# Refining a minibinder against octopus dynein light chain

The target is a dynein light chain from octopus, a small subunit of the dynein motor complex. Its site combines exposed β-strands, neighbouring loops and a helix rich in charged residues.

Target sequence: MAEPTEKKEAEQKAALPGYALVKYSDMVPEMKTETLELVIVACEKFVDNNELAARSIKEAMDKKFKGRWHVVVGEGFGFEITYELHKLLYLFFGGNLAILIWNM

Starting 80-residue minibinder: MRALLRLRNRDRGSERLIPARIERLPDPDDLERYRITAELDGEQIFEAVFAGPDARWLERLAIFIDVPGYDAASYRFVAA

Folding the sequences together gives this model.
């Protein structure tokens, strides 16, 4: 496998507490990295409180990137949304918590 | 199931709870698939579709959206 280390690290991060696995994103790299950091902080701070985690993520995104961000936190789900190109991130935290973040 | 949108403005110390629309959609695999919308002052301000394995899964989603004029807006789901 040509890139086993990077894929393996991502899978290990998703399986351990405090790690995130990006399932889909069209964010530019800097935004994606900063958004992941915000998500990790919020989910670690508000363990088992998805409402506070979602609110915290939205507030941080609105402050850092300006705009009108929407956030959903819960167990895995399917979604159909209209979003601004390059403003979408869908990820799993800790293996079972899904986070969807987008701008319109 | 009924949906409500809880709108908060911390600077004014105000909170509104307004009706929001939820509509079950057909799904080829019979998943619980719902269109969720909200209107404020006669305008649609949010729309999304979510799907999951059962009706209670939607109730467990924490959904925070942007609504101009408010610094927090979240969905609440109530049994019909």
């Amino acid at each position: 496998m040509a890139e086993p280390t990077e894929k393996k690290e991502a899978e290990q991060k998703a399986a351990l507490p405090g790690y995130a696995l990006v399932k889909y994103s069209d964010m530019v790299p800097e935004m994606k990295t900063e958004t992941l950091e915000l998500v990790i902080v919020a989910c670690e701070k508000f363990v088992d409180n998805n409402e506070l985690a979602a609110r915290s993520i939205k507030e941080a995104m609105d402050k850092k990137f300006k705009g009108r961000w929407h956030v959903v936190v819960g167990e895995g789900f399917g979604f159909e949304i209209t979003y601004e190109l390059h403003k979408l991130l869908y990820l799993f935290f800790g293996g079972n918590l899904a986070i969807l973040i987008w701008n319109m | 199931m009924r949906a409500l949108l809880r709108l908060r403005n911390r600077d004014r110390g105000s909170e509104r709870l307004i009706p929001a629309r939820i509509e079950r959609l057909p799904d080829p695999d019979d998943l619980e698939r719902y269109r969720i919308t909200a209107e404020l002052d006669g305008e649609q301000i949010f729309e999304a579709v979510f799907a999951g394995p059962d009706a209670r899964w939607l109730e467990r989603l924490a959904i925070f959206i942007d609504v101009p004029g408010y610094d927090a807006a979240s969905y609440r789901f109530v049994a019909a």

All structures and binding outcomes here are computed rather than measured. Every replacement is in the binder, and each variant is built on and compared with the current lead, initially the starting design.

1. What does p.Arg10Asp do to a loop residue that forms a salt bridge with target Glu59? Expected affinity is about the same, and the current lead stays. Asp10 bridges to target Arg55 instead, apparently trading one charge pair for another.

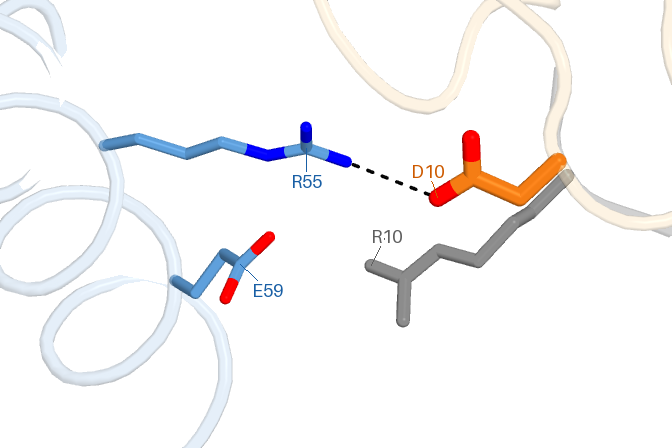
The p.Arg10Asp replacement, with the old side chain in gray, the new one in orange, and target Arg55 and Glu59 in blue. Dashes in these pictures mark polar contacts in a single prediction; the description keeps to bonds found in a majority of the models.

2. How do p.Ala51Met, p.Ile63Met and p.Phe64Arg fare together? Binder Ala51 and Phe64 make backbone hydrogen bonds with target Gly78 and Val71, respectively. Ile63 touches target Val72, and the Phe64 ring lies against target Glu51, Ala54 and Arg55. The variant is expected to be a weaker binder and is dropped. Its pose changes: Met51 pairs with target Val71, Met63 touches target Phe77, and Arg64 pairs with target Gly78 while bridging to Glu80. The two binder strands have swapped partners, presumably for a poorer fit.

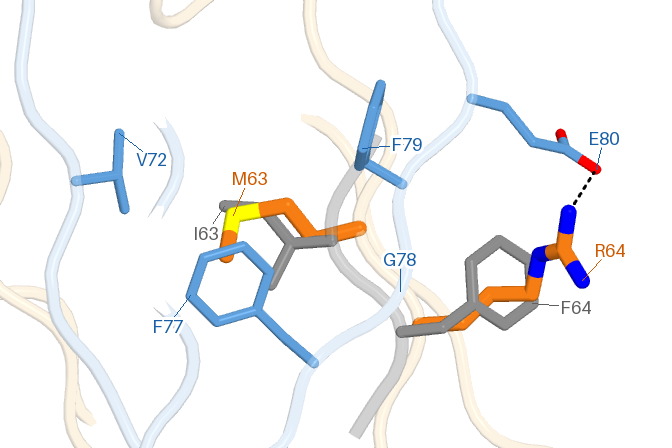
Replacements p.Phe64Arg and p.Ile63Met near target Val72, Phe77, Gly78 and Glu80, with the old binder laid onto the new pose.

3. What follows from p.Arg6Leu, p.Ala62Ser and p.Asp66Pro? On the strands, Arg6 grazes target Glu51, while Ala62 touches target Asn50 and Glu51 and pairs with Val73. Loop residue Asp66 bridges to target Lys58, contacts Arg68 and His70, and lies near target Asp62. The set is expected to enhance affinity and becomes the current lead. Leu6 makes no lasting contact, Ser62 adds a hydrogen bond to the target's Glu51 backbone, and Pro66 rests against target Lys58, Arg68, Trp69 and His70. The added bond, broader packing and relief of charge repulsion could each contribute.

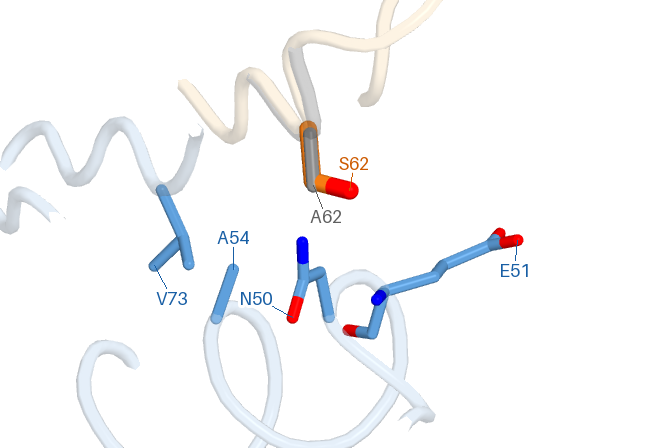
The p.Ala62Ser replacement with target Asn50, Glu51, Ala54 and Val73.

4. What about p.Ala51Ser with p.Ala72Glu, where the strand alanines respectively pair with target Gly78 and brush target Arg55? This variant is expected to be a stronger binder, and both replacements carry forward. Ser51 keeps the backbone bond, while Glu72 forms a salt bridge with target Arg55 despite lying near target Glu59. That bridge is a plausible cause, though neither replacement is tested alone.

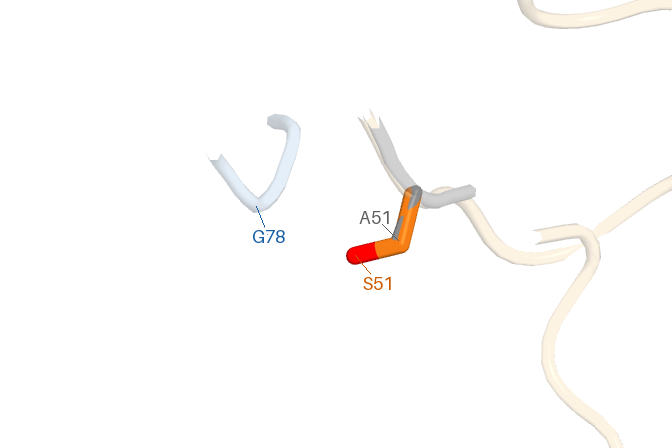
The p.Ala51Ser replacement beside target Gly78.

5. How does p.Ile63Trp affect a strand position resting on target Val72? It is expected to reduce affinity, so isoleucine stays. Trp63 touches target Val72 and Trp102 and hydrogen-bonds to His70, but binder Phe46 loses its contact with Trp102. The bulky ring probably crowds out its neighbour.

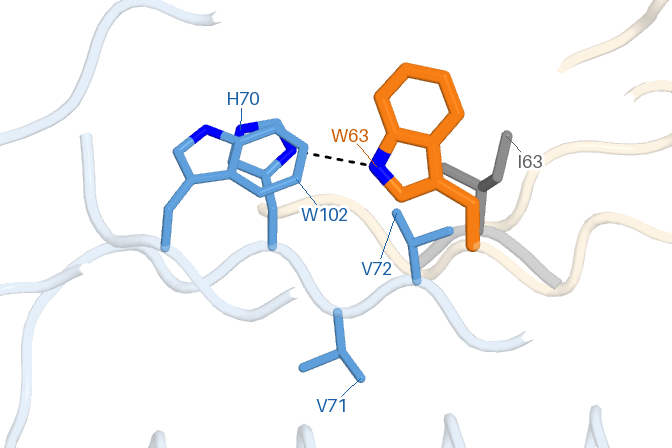
The p.Ile63Trp replacement among target His70, Val71, Val72 and Trp102.

6. What happens with p.Leu31Arg, at a loop position lacking steady target contact? Predicted affinity hardly moves, and the current lead stands. The arginine finds no lasting partner either, which may be why.

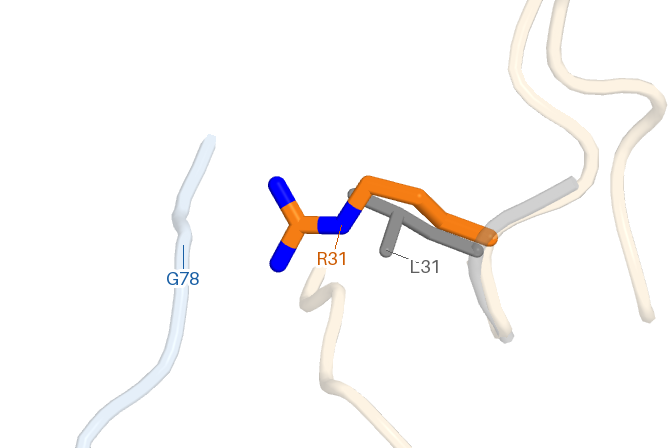
The p.Leu31Arg replacement with target Gly78.

7. What happens with p.Pro28Arg, at another loop position lacking steady target contact? A stronger binder is expected, and it becomes the current lead. Arg28 only just reaches target Glu80. Opposite charges may help, but so faint a contact does not fully explain the gain.

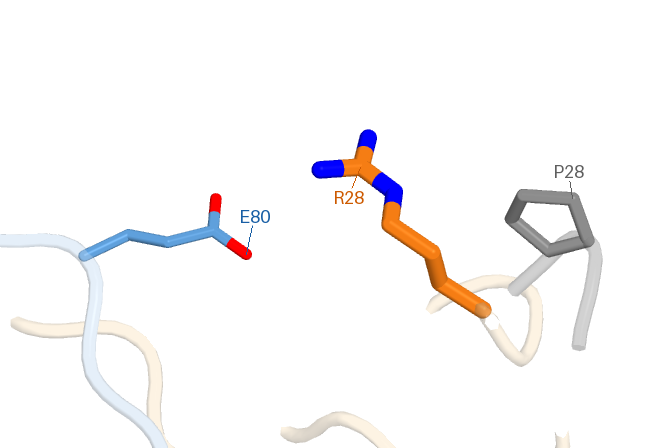
The p.Pro28Arg replacement with target Glu80.

8. With binder Arg28 present and Leu31 still lacking a partner, how does p.Leu31Arg fare? Expected affinity is again level, so leucine stays. Arg31 now hydrogen-bonds to the backbone of target Gly76, perhaps merely replacing a bond to water.

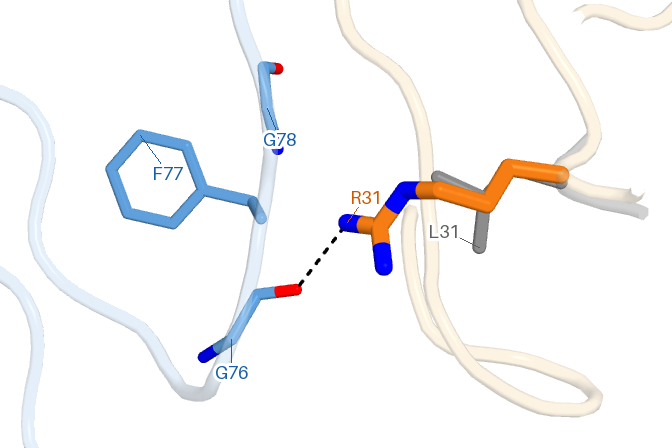
The p.Leu31Arg replacement near target Gly76, Phe77 and Gly78.

9. What does p.Phe64Tyr do to the ring lying across target Glu51, Ala54, Arg55 and Lys58? The variant is expected to bind about equally well and is not kept. Tyr64 preserves the packing and backbone pairing and adds a hydrogen bond to target Glu51. The shared ring seems to matter more than the hydroxyl.

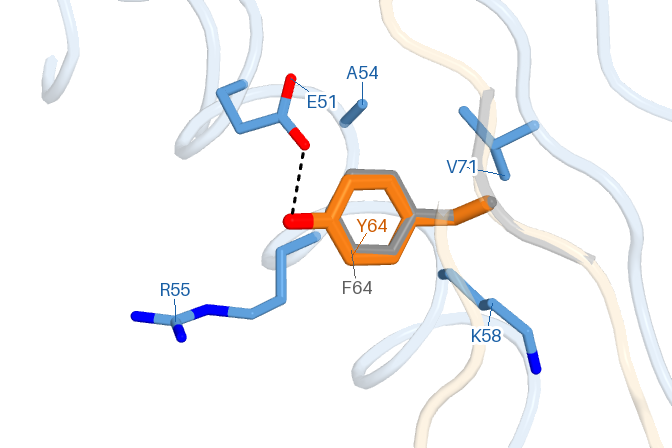
The p.Phe64Tyr replacement with target Glu51, Ala54, Arg55, Lys58 and Val71.

10. What comes of p.Arg10Met, p.Ile63Leu and p.Glu72Met? Arg10 and Glu72 bridge to target Glu59 and Arg55, respectively, and Ile63 touches target Val72. A far weaker binder is expected, and the set is discarded. Met10 has no steady partner, Leu63 still meets target Val72, and Met72 lies against target Lys58 and Glu59. Losing both salt bridges to the helix is a likely cause, although leucine's different branching may contribute.

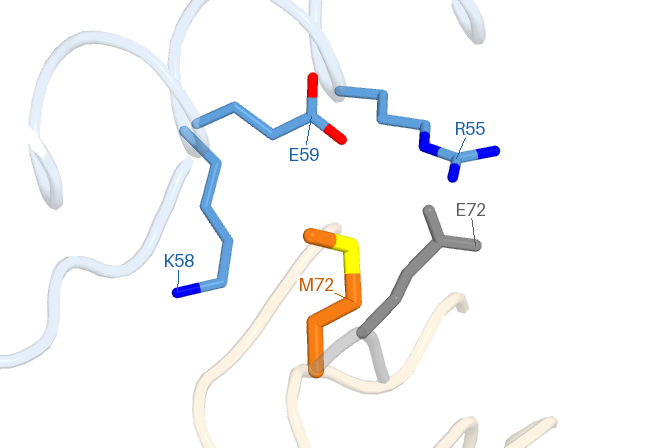
The p.Glu72Met replacement with target Arg55, Lys58 and Glu59.

11. How do p.Ala48Leu and p.Leu61Gln fare, when strand residue Ala48 skims target Glu80 and Ile81 and loop residue Leu61 covers target Val72 and Phe77? They are expected to reduce affinity sharply and are dropped. No reliable bound arrangement emerges, so new contacts are unknown. Either crowding by Leu48 or a polar Gln61 on a hydrophobic patch could be responsible.

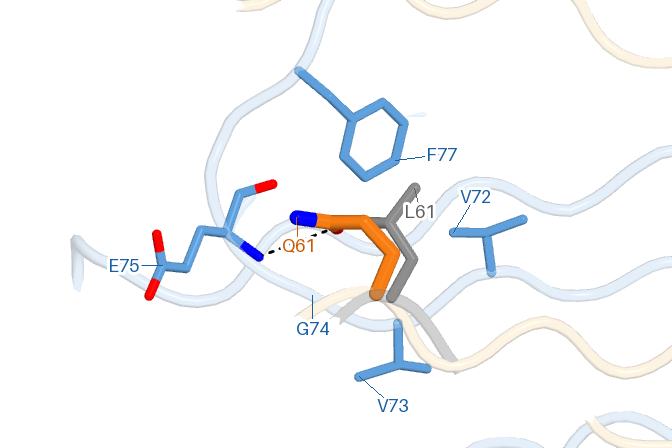
The p.Leu61Gln replacement with target Val72, Gly74 and Phe77.

12. What is the effect of p.Gln44Glu, at a strand position without a steady target partner? Predicted binding is essentially unchanged, as is the current lead. Glu44 also lacks a partner, so its charge probably goes unfelt.

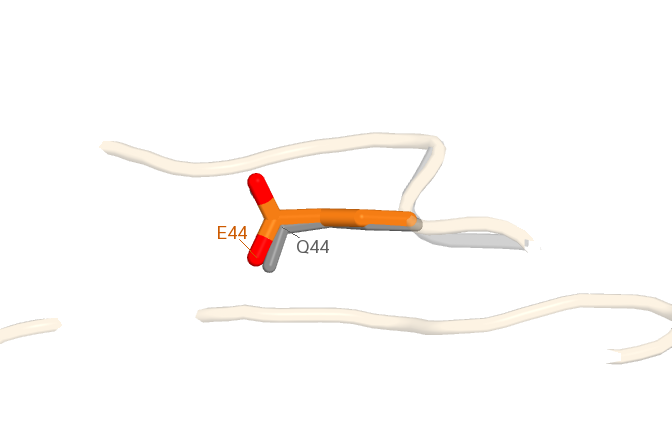
The p.Gln44Glu replacement, with no target residue close enough to draw.

13. What about p.Arg8Thr with p.Phe50Ile? Both sit on strands, Arg8 near the similarly charged target Arg55, and Phe50 against target Val72, Phe77 and Phe79. The variant is expected to be a much weaker binder and is set aside. Thr8 makes no lasting contact, and Ile50 reaches only target Phe77. Since removing a repulsion should help, the lost aromatic packing is the likelier cause, though it is not isolated.

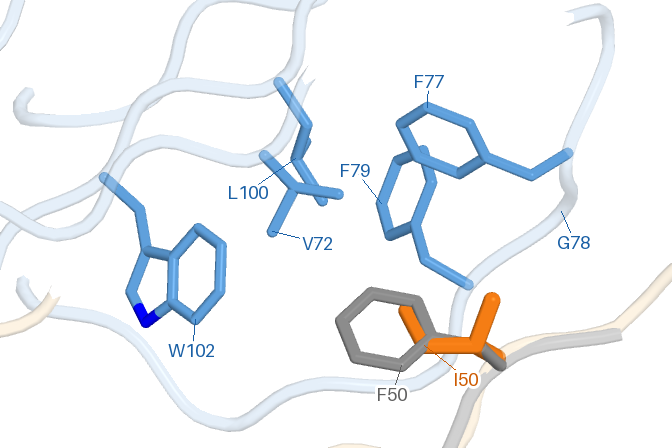
The p.Phe50Ile replacement with target Val72, Phe77, Phe79, Leu100 and Trp102.

14. How does p.Leu4Phe fare, on a strand where leucine has no stable target contact? Affinity is expected to stay similar, and leucine is retained. Phe4 likewise stays clear of the target, presumably leaving the interface undisturbed.

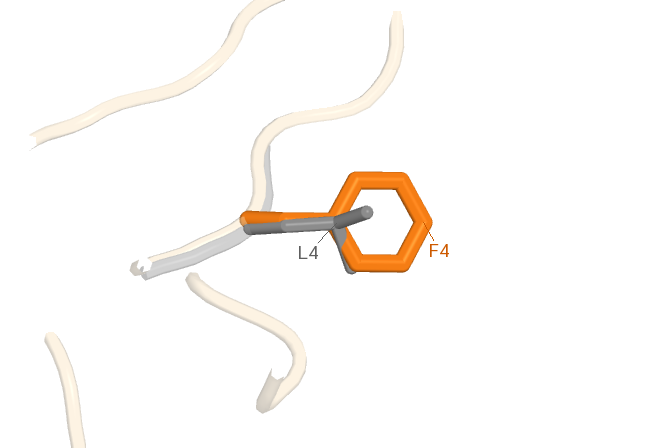
The p.Leu4Phe replacement, with no target residue within drawing range.

15. What does p.Leu61Asp do to the residue covering target Val72 and Phe77? It is expected to reduce affinity greatly and is rejected. As with the Gln61 variant, the binder cannot be placed with confidence. This single replacement suggests that the patch needs a nonpolar partner, since burying a carboxylate is costly.

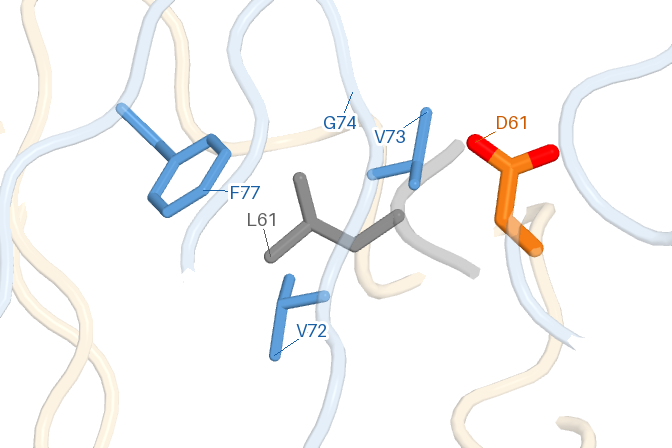
The p.Leu61Asp variant laid onto the earlier design's pose, with target Val72, Val73, Gly74 and Phe77.

16. What follows from p.Arg28Asp and p.Arg33Glu, where Arg28 grazes target Glu80 and strand residue Arg33 bridges to it? The expectation is a far weaker binder, so both arginines stay. Asp28 loses contact, and Glu33 puts a negative charge beside target Glu80, probably turning attraction into repulsion.

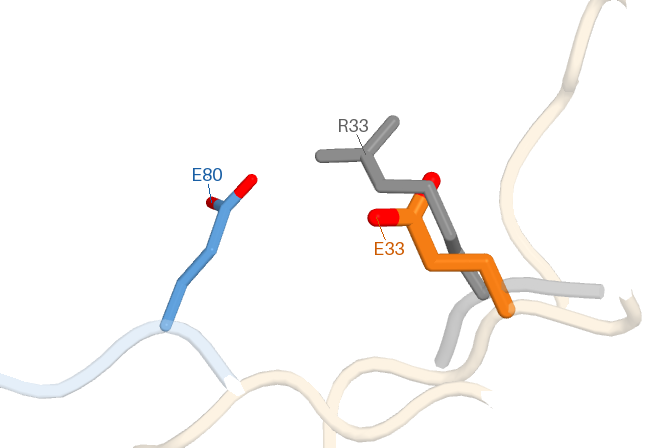
The p.Arg33Glu replacement beside target Glu80.

17. What if p.Pro66Asp and p.Glu72Ala restore two starting residues? Pro66 rests on target Arg68, Trp69 and His70, and Glu72 bridges to target Arg55. The pair is expected to reduce affinity and is not kept. Asp66 bridges to target Lys58 and Arg68, but lies near target Asp62 and leaves Trp69 untouched, while Ala72 scarcely reaches target Arg55. The new bridges apparently do not repay the combined losses.

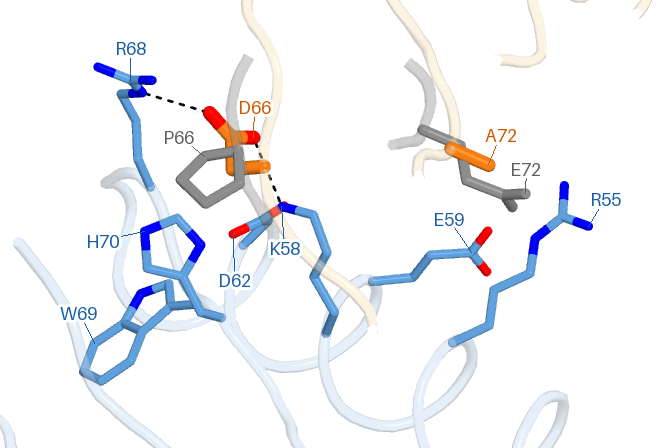
Replacements p.Pro66Asp and p.Glu72Ala with target Arg55, Lys58, Asp62, Arg68, Trp69 and His70.

The best design overall is variant 7, carrying p.Arg6Leu, p.Pro28Arg, p.Ala51Ser, p.Ala62Ser, p.Asp66Pro and p.Ala72Glu. It is expected to be a far stronger binder than the starting design, and its interface is predicted with confidence.

Final sequence: MRALLLLRNRDRGSERLIPARIERLPDRDDLERYRITAELDGEQIFEAVFSGPDARWLERLSIFIPVPGYDEASYRFVAA

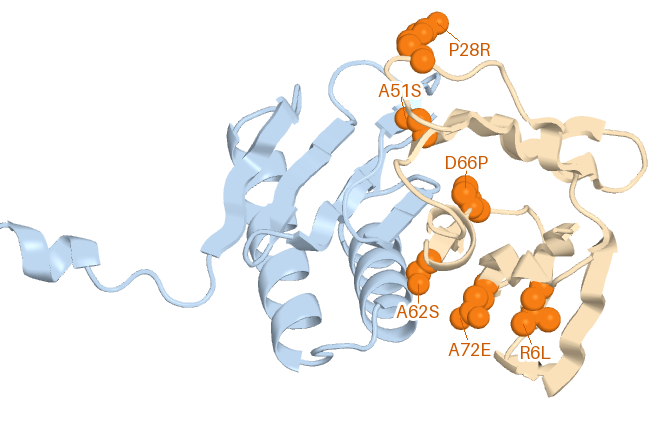
The whole final complex, with the target pale blue, the binder pale orange, and side chains that differ from the start as orange spheres.

The predictions favor a binder whose strands pair with the target's backbone: binder positions 49 and 51 with target Glu80 and Gly78, and positions 62 and 64 with target Val73 and Val71. Hydrophobic binder residues Phe50, Leu61 and Ile63 cover the patch around target Val72 and Phe77, with binder Phe46 against target His70 and Trp102. Either phenylalanine or tyrosine at binder position 64 suits the target helix.

Around this core, they favor positive side chains at binder positions 28 and 33 near target Glu80, and a negative one at 72 facing target Arg55. Binder position 10 accepts either charge. Support for binder Ser62, Pro66 and Glu72, as for Arg33 and Phe50, comes only from combined replacements. The predictions argue against a polar residue at binder position 61 and tryptophan at 63, and probably against a smaller side chain at 50, acids near target Glu80, or removing both salt bridges made by binder positions 10 and 72.